Student: Which surface of the target does the binder cover? The target is a nucleotidyltransferase domain-containing protein from Bacillota, possibly just one domain of it.

Target sequence: MYVWNREGGTAVCTKNDLKTILKKITAVYRSVYGEDIVKIVLYGSYARGDYQNDPDIDVVAIVRGERQDLQERLKKVWDVSSDLELEYETIVSPTVIPFGEYEKYKDDLPYYRNIQNEGVDIVA

Starting binder sequence: MPLLPEELEQYVVKPLAREFRRYGISFKEIRRALWRLYESNRDMSEEAFYNLAERVLRKMKAQ

Predicted structure:
């Protein structure tokens, strides 16, 4: 059974469910990218605390390496996140940004600024 | 302005996944289809790619 938010929309996962999902996503990020991970960041509505109907779990890993390689390996993370989406009936959206790109553009690109300004670092 | 991979996921894949989920196409299938489409269309703007992606998903819905 889903837990409804106060707006009466679609399900919002519980605090324990969110912790479980983030733990599993962090584990697969570490399995895929290893010591190249600089940080893993939760952002979006769950980080802001203003989630609405059908909120997303938005997570990004900032990783040392080249974009093409990092993006290709992200497919392994999506294998796990797809299982979590089915299990918890919620959207889980992992992404990856090369560390060099993030440092170069974090004050310029709107998407990177959002991660920087509202993101919450989760387990290193 | 070409669409970055992380922008594709946030601005195209997620919105279309929500829209088309009610038609029996899983988020996994949508992500796979749209990322494959993106690999051949990296120079498209967000708006142009969104419109193309929506047309592709409509054909998948018809099946």
């Amino acid at each position: 059974m889903y837990v409804w938010n106060r707006e009466g929309g679609t399900a919002v996962c519980t605090k324990n469910d969110l912790k479980t999902i983030l733990k599993k996503i962090t584990a697969v990020y570490r399995s895929v990218y290893g010591e190249d991970i600089v940080k893993i960041v939760l952002y979006g509505s769950y980080a802001r605390g203003d989630y609405q109907n059908d909120p997303d779990i938005d997570v990004v890993a900032i990783v040392r390496g080249e974009r093409q390689d990092l993006q290709e390996r992200l497919k392994k993370v999506w294998d796990v996140s797809s299982d979590l989406e089915l299990e918890y009936e919620t959207i889980v959206s992992p992404t990856v940004i090369p560390f060099g790109e993030y440092e170069k553009y974090k004050d310029d690109l709107p998407y990177y600024r959002n991660i920087q300004n509202e993101g919450v670092d989760i387990v290193a | 302005m070409p669409l970055l991979p992380e922008e594709l996921e946030q601005y195209v894949v997620k919105p279309l996944a929500r829209e088309f989920r009610r038609y029996g196409i899983s988020f996994k299938e949508i992500r796979r289809a749209l990322w494959r489409l993106y690999e051949s269309n990296r120079d498209m703007s967000e708006e142009a790619f969104y419109n193309l992606a929506e047309r592709v998903l409509r054909k998948m819905k018809a099946q």

Tutor: It covers a strand and the neighboring helices and loops. The binder's first helix runs from the target's Arg67, Tyr111 and Tyr112, past Thr95 and Ser93, to an acidic patch of Asp54, Asp56 and Asp58. Its second helix rests against the target's Trp78 and Glu85. All structures and binding outcomes here are computed rather than measured.

Student: Are the binder substitutions Gln10Arg, Lys14Tyr and Arg31Phe together expected to enhance or reduce affinity?

Tutor: They are expected to reduce it greatly, so the starting design remains the running best. In that design, Gln10 hydrogen-bonds to the target's Tyr43, Lys14 forms salt bridges with Asp56 and Asp58, and Arg31 lies against Trp78. The variant has no reliable placement. Losing lysine's charge beside the aspartates may hurt, but that effect is not isolated.

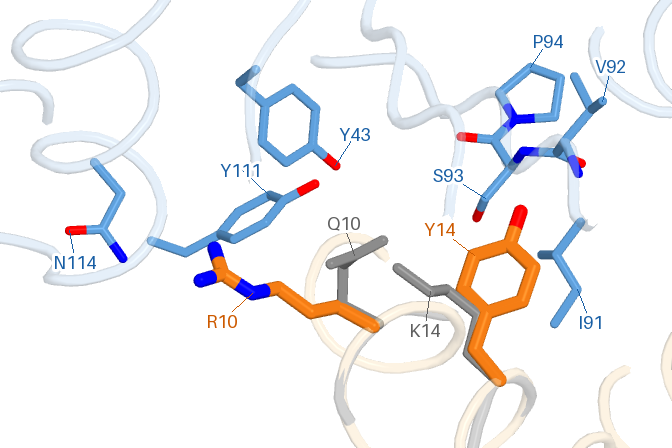
Gln10Arg and Lys14Tyr overlaid on the earlier pose near the target's Tyr43, Ser93 and Tyr111, with old side chains gray, new ones orange and target residues blue. In every panel, a dashed line is a polar contact in that particular model; a bond that most other predictions lack is treated as absent in the text.

Student: If you tried Glu6Tyr, what would you anticipate?

Tutor: A predicted decline. The binder's Glu6 pairs with the target's Arg67, hydrogen-bonds to Tyr112 and nestles among Thr95, Ile97 and Tyr111. With tyrosine, the docking is uncertain. A bulky, neutral ring cannot supply the salt bridge, which probably matters.

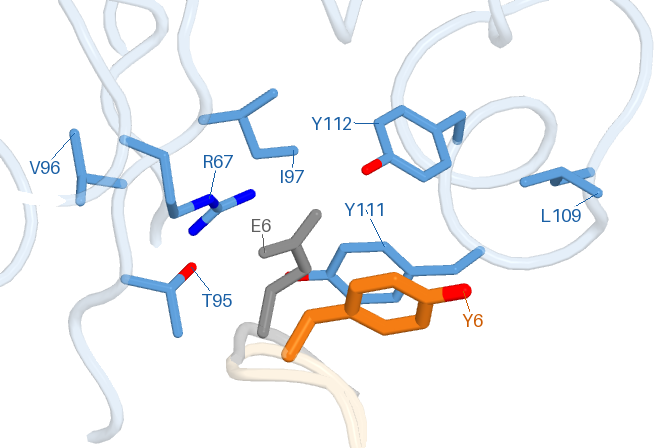
Glu6Tyr with the target's Arg67, Thr95, Ile97, Tyr111 and Tyr112.

Student: True or false: compared with the running best, Lys14Pro, Arg31Leu and Glu39Leu change binding very little.

Tutor: False; predicted binding deteriorates sharply, and no dependable complex emerges. The binder's Glu39 only grazes the target's Lys75, whereas Lys14 engages the acidic patch and Arg31 meets Trp78. Proline removes a charge and tends to disrupt helices, making it a suspect, though an unproven one.

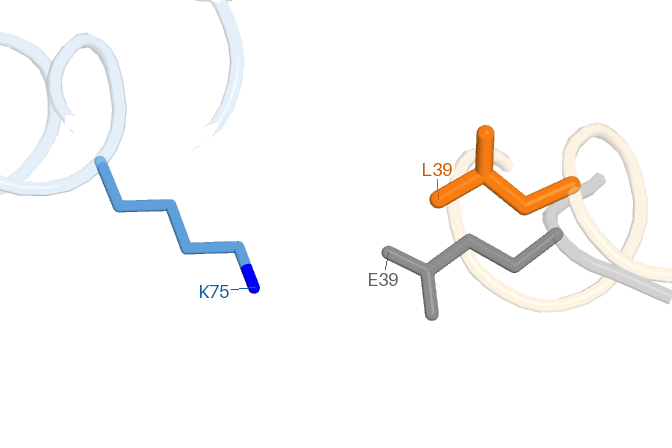
Glu39Leu overlaid on the earlier pose beside the target's Lys75.

Student: Does Glu9Arg with Arg31Asn compromise recognition of the target?

Tutor: Yes, modelled recognition is compromised. The binder's Glu9 hydrogen-bonds to the target's Ser93 and touches Thr95. Arginine reverses its charge, while asparagine at 31 offers less reach toward Trp78. Either could matter, and the new contacts are too uncertain to interpret.

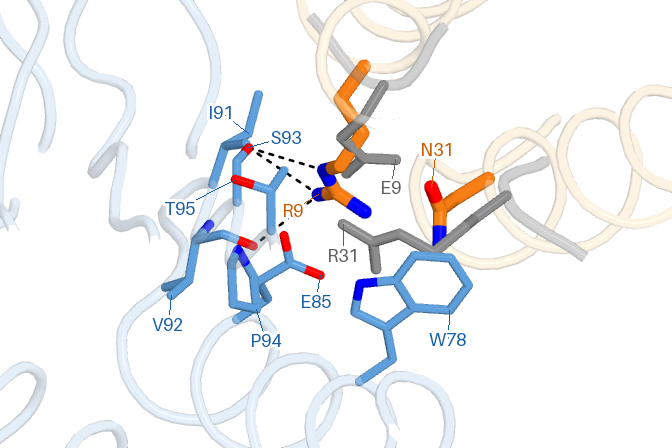
Glu9Arg and Arg31Asn with the target's Trp78, Ser93 and Thr95.

Student: Arg18His: good idea or bad idea for binding?

Tutor: Neither, really. Predicted binding holds steady, and the running best keeps arginine. Histidine gives up the salt bridges to the target's Asp54 and Asp56, but hydrogen-bonds to Asp56 and still touches Ile91. New contacts elsewhere, including the binder's Arg31 pairing with the target's Glu85, may compensate.

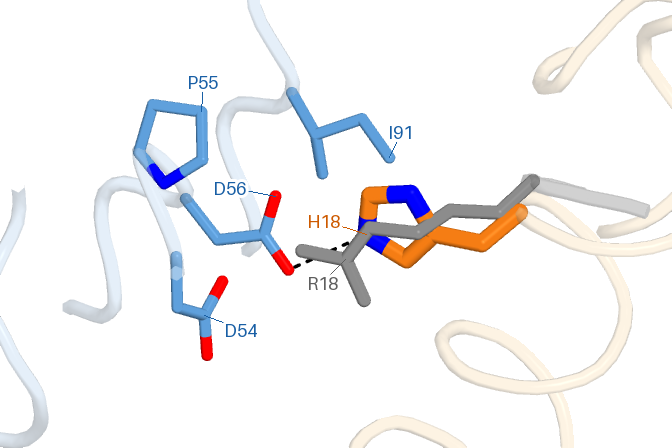
Arg18His with the target's Asp54, Asp56 and Ile91.

Student: How is binding affected by Leu4Ile, Arg21Gln and Arg31Val?

Tutor: Very negatively, in the prediction. The binder's Leu4 only brushes the target's Leu109 and Tyr112, but Arg21 has a salt bridge to Asp54 that glutamine cannot form, and valine is much shorter than the arginine meeting Trp78. Without a trustworthy arrangement, their contributions remain unclear.

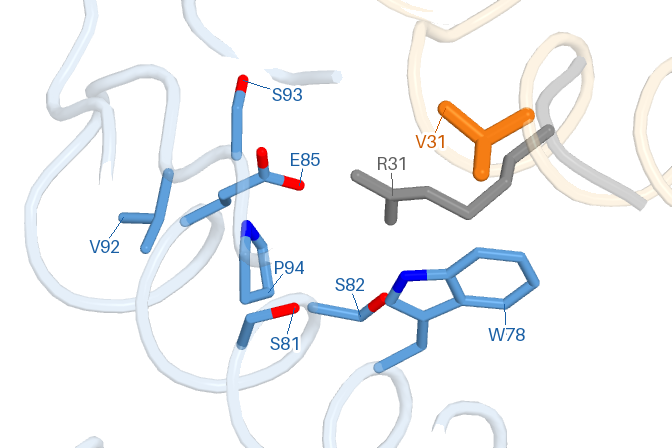
Arg31Val with the target's Trp78, Ser81, Ser82 and Glu85.

Student: Is Pro5Asp expected to enhance or reduce affinity?

Tutor: It is expected to enhance it greatly, and this design becomes the running best. Proline simply rests against the target's Arg67 and Gln71. Aspartate keeps the Gln71 contact and forms a salt bridge with Arg67, alongside the binder's Glu6. The added charge pairing likely explains the gain. The binder's Leu4 also settles against the target's Tyr112, while Glu9 trades its Ser93 hydrogen bond for contact with Trp78.

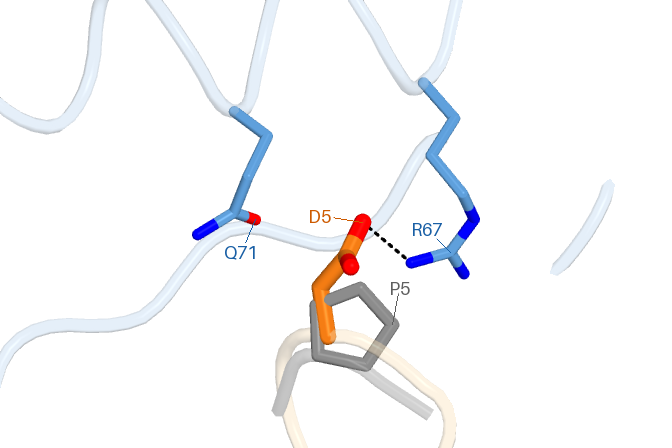
Pro5Asp with the target's Arg67 and Gln71.

Student: What would you anticipate from Ile30Thr with Trp35Phe?

Tutor: A predicted improvement, so both join Asp5 in the running best. Neither residue at 30 makes lasting contact with the target. At 35, phenylalanine keeps tryptophan's contact with the target's Trp78 but loses Gln71, and the binder's Glu9 returns from Trp78 to Ser93. The smaller ring may fit better, though neither substitution can be credited alone.

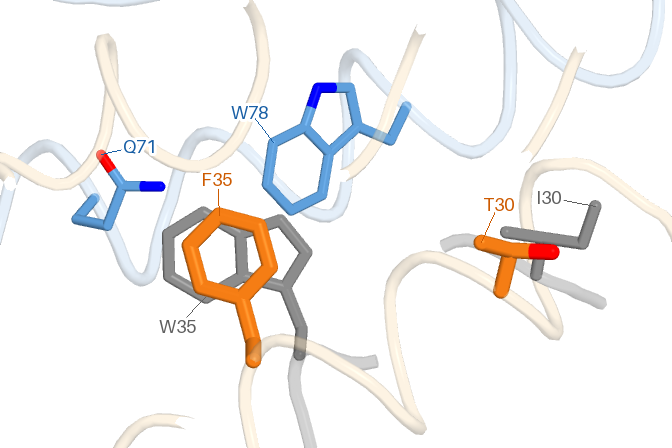
Trp35Phe and Ile30Thr with the target's Gln71 and Trp78.

Student: True or false: Glu6Ile, Arg18Gly and Phe27His together change binding very little.

Tutor: False; computed binding deteriorates severely. Isoleucine touches the target's Tyr43, Tyr111 and Ile115 but loses the bonds to Arg67 and Tyr112. Glycine abandons Asp54, Asp56 and Ile91. Histidine hydrogen-bonds to Glu85, replacing phenylalanine's broader contact with Glu85, Ile91 and Ser93. Losing salt bridges at both ends of the first helix plausibly outweighs these additions.

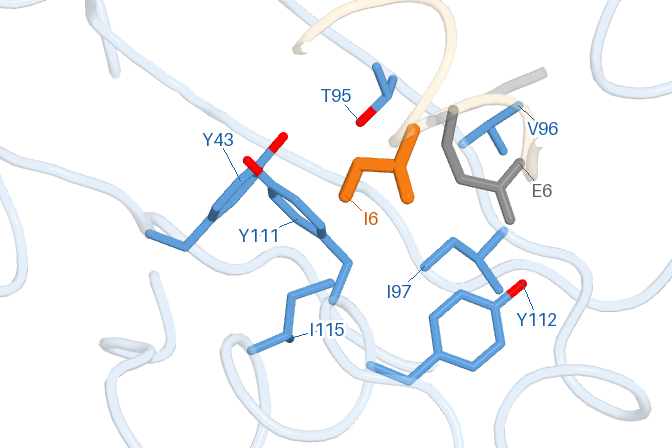
Glu6Ile with the target's Tyr43, Tyr111, Tyr112 and Ile115.

Student: Does Glu6Ile with Glu7Ile compromise recognition?

Tutor: Yes, predicted recognition suffers badly, with no convincing bound arrangement. The binder's Glu7 only skims the target's Tyr111, so Glu6's lost bonds to Arg67 and Tyr112 are the more obvious explanation. Still, removing the charge at 7 could contribute.

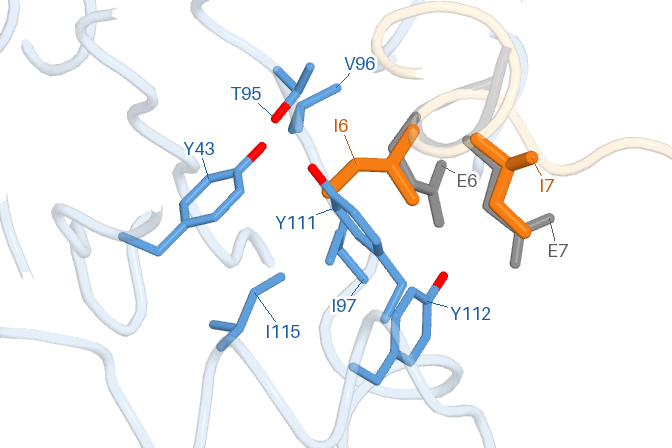
Glu6Ile and Glu7Ile with the target's Ile97, Tyr111 and Tyr112.

Student: Leu4Val with Tyr11Gly: good idea or bad idea?

Tutor: Bad idea, by the prediction; binding drops steeply. In the running best, Leu4 lies against the target's Arg67 and Tyr112, which the shorter valine hardly reaches. Position 11 only brushes the target's Tyr111 either way, but glycine may loosen the helix. The binder's Gln10 and Arg18 also lose some contacts.

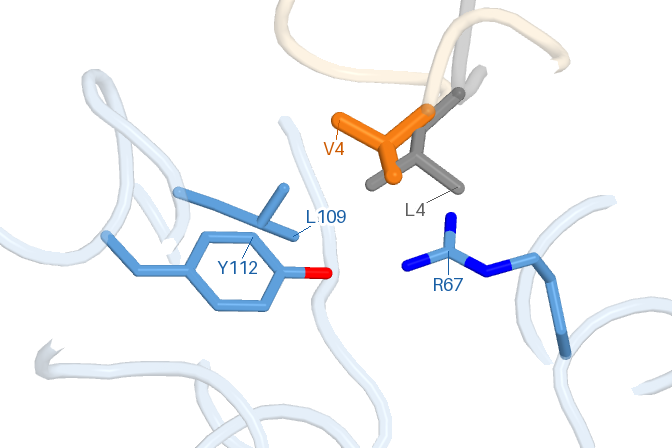
Leu4Val with the target's Arg67, Leu109 and Tyr112.

Student: How is binding affected by Gln10Ala, Phe27Val and Arg55Glu?

Tutor: Positively, in the prediction, and all three enter the running best. Alanine gives up glutamine's hydrogen bonds to the target's Tyr43, Asp58 and Ser93 but still touches Tyr111. Valine keeps Glu85 while losing Ile91 and Ser93. Position 55, in the binder's third helix, has no persistent target contact before or after. These contacts do not explain the gain, although alanine's preference for helices might help.

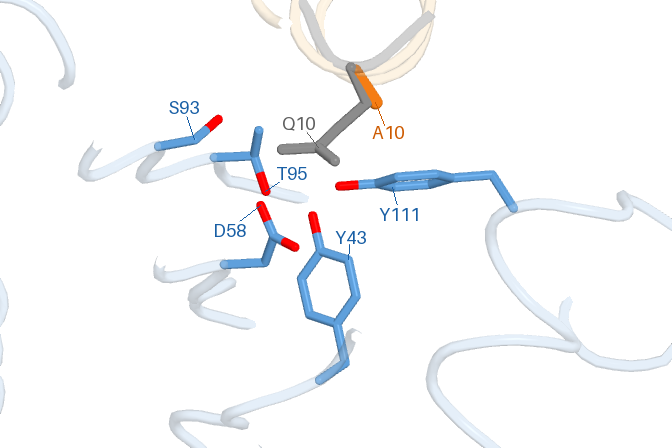
Gln10Ala with the target's Tyr43, Asp58, Ser93 and Tyr111.

Student: Is Glu7Lys expected to enhance or reduce affinity?

Tutor: It is expected to reduce it greatly. Lysine makes fuller contact with the target's Tyr111 than glutamate does, yet the binder's Leu4 loses Arg67 and its Arg21 loses the Asp54 salt bridge. The local contact does not explain the drop; reversing the charge may disturb how the helix sits.

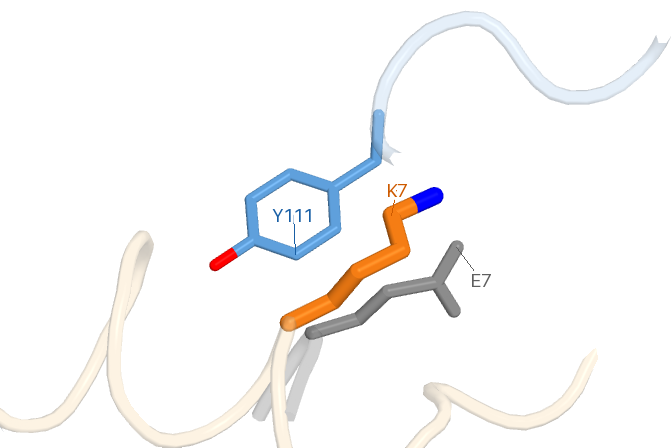
Glu7Lys with the target's Tyr111.

Student: What would you anticipate from Leu4Tyr, Tyr11His and Lys14Asn?

Tutor: A large predicted decline, with the binder's position left unresolved. In the running best, Leu4 meets the target's Arg67 and Tyr112, Tyr11 now rests on Tyr111, and Lys14 bridges Asp56 and Asp58. Neutral asparagine cannot keep those salt bridges, but the other substitutions may share responsibility.

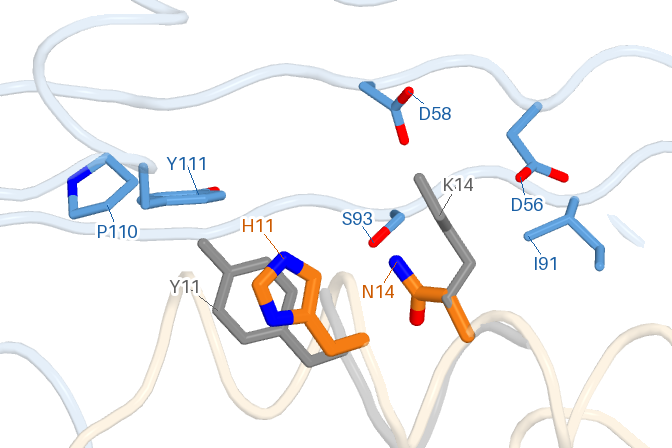
Lys14Asn and Tyr11His overlaid on the earlier pose near the target's Asp56, Asp58 and Tyr111.

Student: True or false: Leu4Thr changes binding very little.

Tutor: False; modelled binding deteriorates sharply. Threonine, shorter and more polar, makes only glancing contact with the target's Arg67 and Tyr112, and the binder's Arg31 gains bonds to Glu85 and the Val92 backbone without rescuing the design. This lone substitution suggests that leucine's nonpolar reach matters, even in a loop.

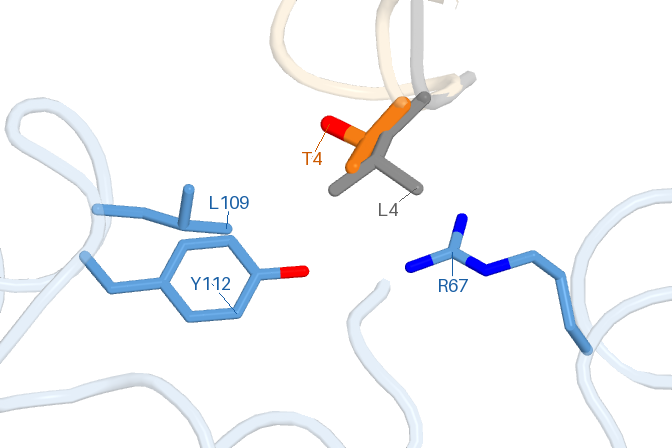
Leu4Thr with the target's Arg67, Leu109 and Tyr112.

Student: Does Glu9Ile with Arg31Leu compromise recognition?

Tutor: Yes, severely in the prediction, and no credible docking remains. Isoleucine's side chain cannot reproduce Glu9's hydrogen bond to the target's Ser93, and leucine replaces the long, charged side chain against Trp78. This stretch may favor polar partners, but the effects cannot be separated.

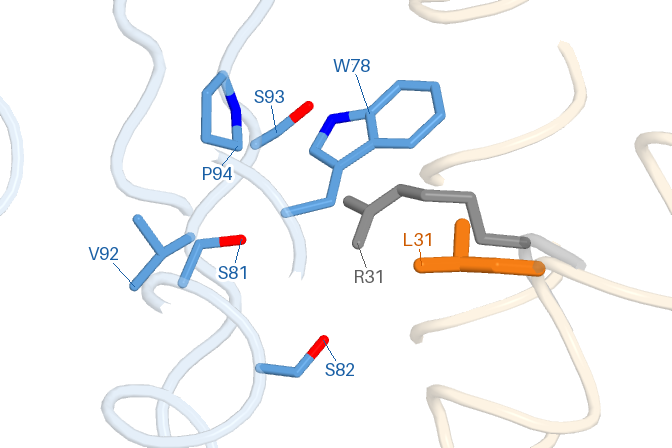
Arg31Leu overlaid on the earlier pose near the target's Trp78, Ser81 and Ser93.

Student: Glu6Lys: good idea or bad idea?

Tutor: Bad idea; predicted binding plunges, and the placement becomes unreliable. Lysine puts a positive charge where glutamate pairs with the target's Arg67 and hydrogen-bonds to Tyr112. Attraction probably gives way to repulsion.

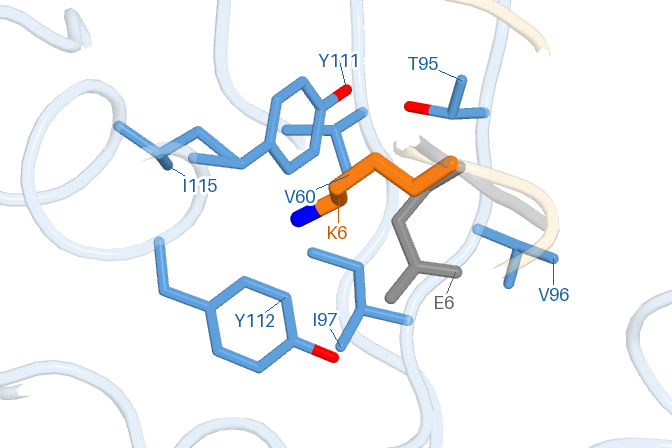
Glu6Lys overlaid on the earlier pose near the target's Thr95, Ile97, Tyr111 and Tyr112.

Student: How is binding affected by Glu6Met?

Tutor: Negatively, in the prediction. Methionine fits among the target's Tyr43, Val60, Ile97, Tyr111, Tyr112 and Ile115, but lacks the Arg67 salt bridge and Tyr112 hydrogen bond. The binder's Leu4 also leaves Arg67. Considered with tyrosine and lysine, this suggests that filling the pocket cannot replace glutamate's polar bonds.

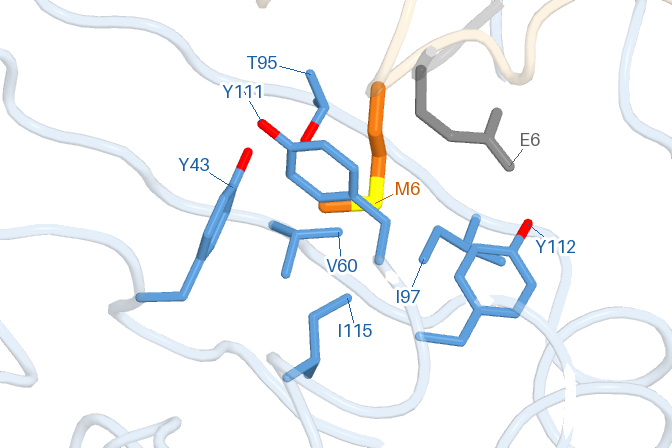
Glu6Met with the target's Tyr43, Val60, Ile97, Tyr111, Tyr112 and Ile115.

Student: Is Arg31Met with Phe35Leu expected to enhance or reduce affinity?

Tutor: It is expected to reduce it greatly, leaving no well-defined complex. Both original side chains lie against the target's Trp78. Arginine's flat, charged tip and phenylalanine's ring can each interact favorably with tryptophan, so losing those features may matter, though neither loss is isolated.

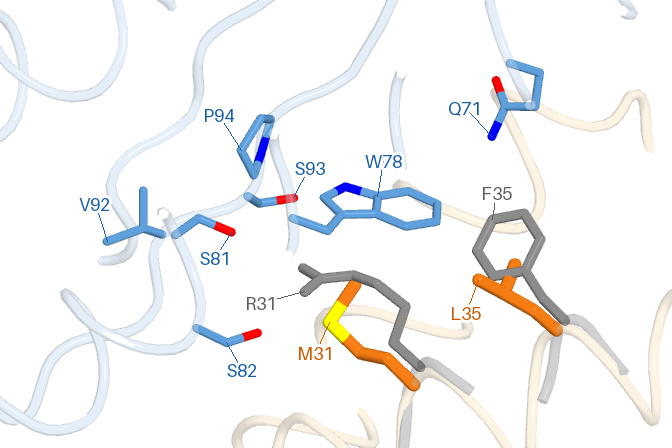
Arg31Met and Phe35Leu overlaid on the earlier pose near the target's Gln71 and Trp78.

Student: Which design comes out best overall?

Tutor: The one carrying Pro5Asp, Gln10Ala, Phe27Val, Ile30Thr, Trp35Phe and Arg55Glu. It is predicted to bind far better than the start, with a confidently modelled interface.

Final binder sequence: MPLLDEELEAYVVKPLAREFRRYGISVKETRRALFRLYESNRDMSEEAFYNLAEEVLRKMKAQ

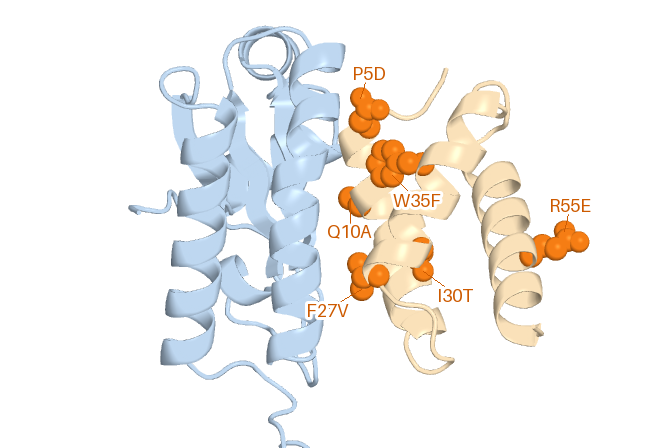
The whole final complex, with the target pale blue, the binder pale orange and side chains that differ from the start as orange spheres.

Student: What does this target want from a binder?

Tutor: The predictions favor Asp5 and Glu6 facing the target's Arg67, with Leu4 against Arg67 and Tyr112 and glutamate retained at 7. Single substitutions support each of these. They also favor basic residues at 14, 18 and 21 facing the target's acidic patch, although histidine is tolerated at 18. The evidence for 14 and 21 comes only from combined substitutions, as does that for Glu9 beside the target's Ser93, and for Arg31 and an aromatic residue at 35 against its Trp78. Small side chains are accommodated at 10 and 27.

The predictions argue against lysine at 6 or 7, trading Glu6 for hydrophobic bulk, or shortening Leu4, and more tentatively against proline or glycine within the first helix.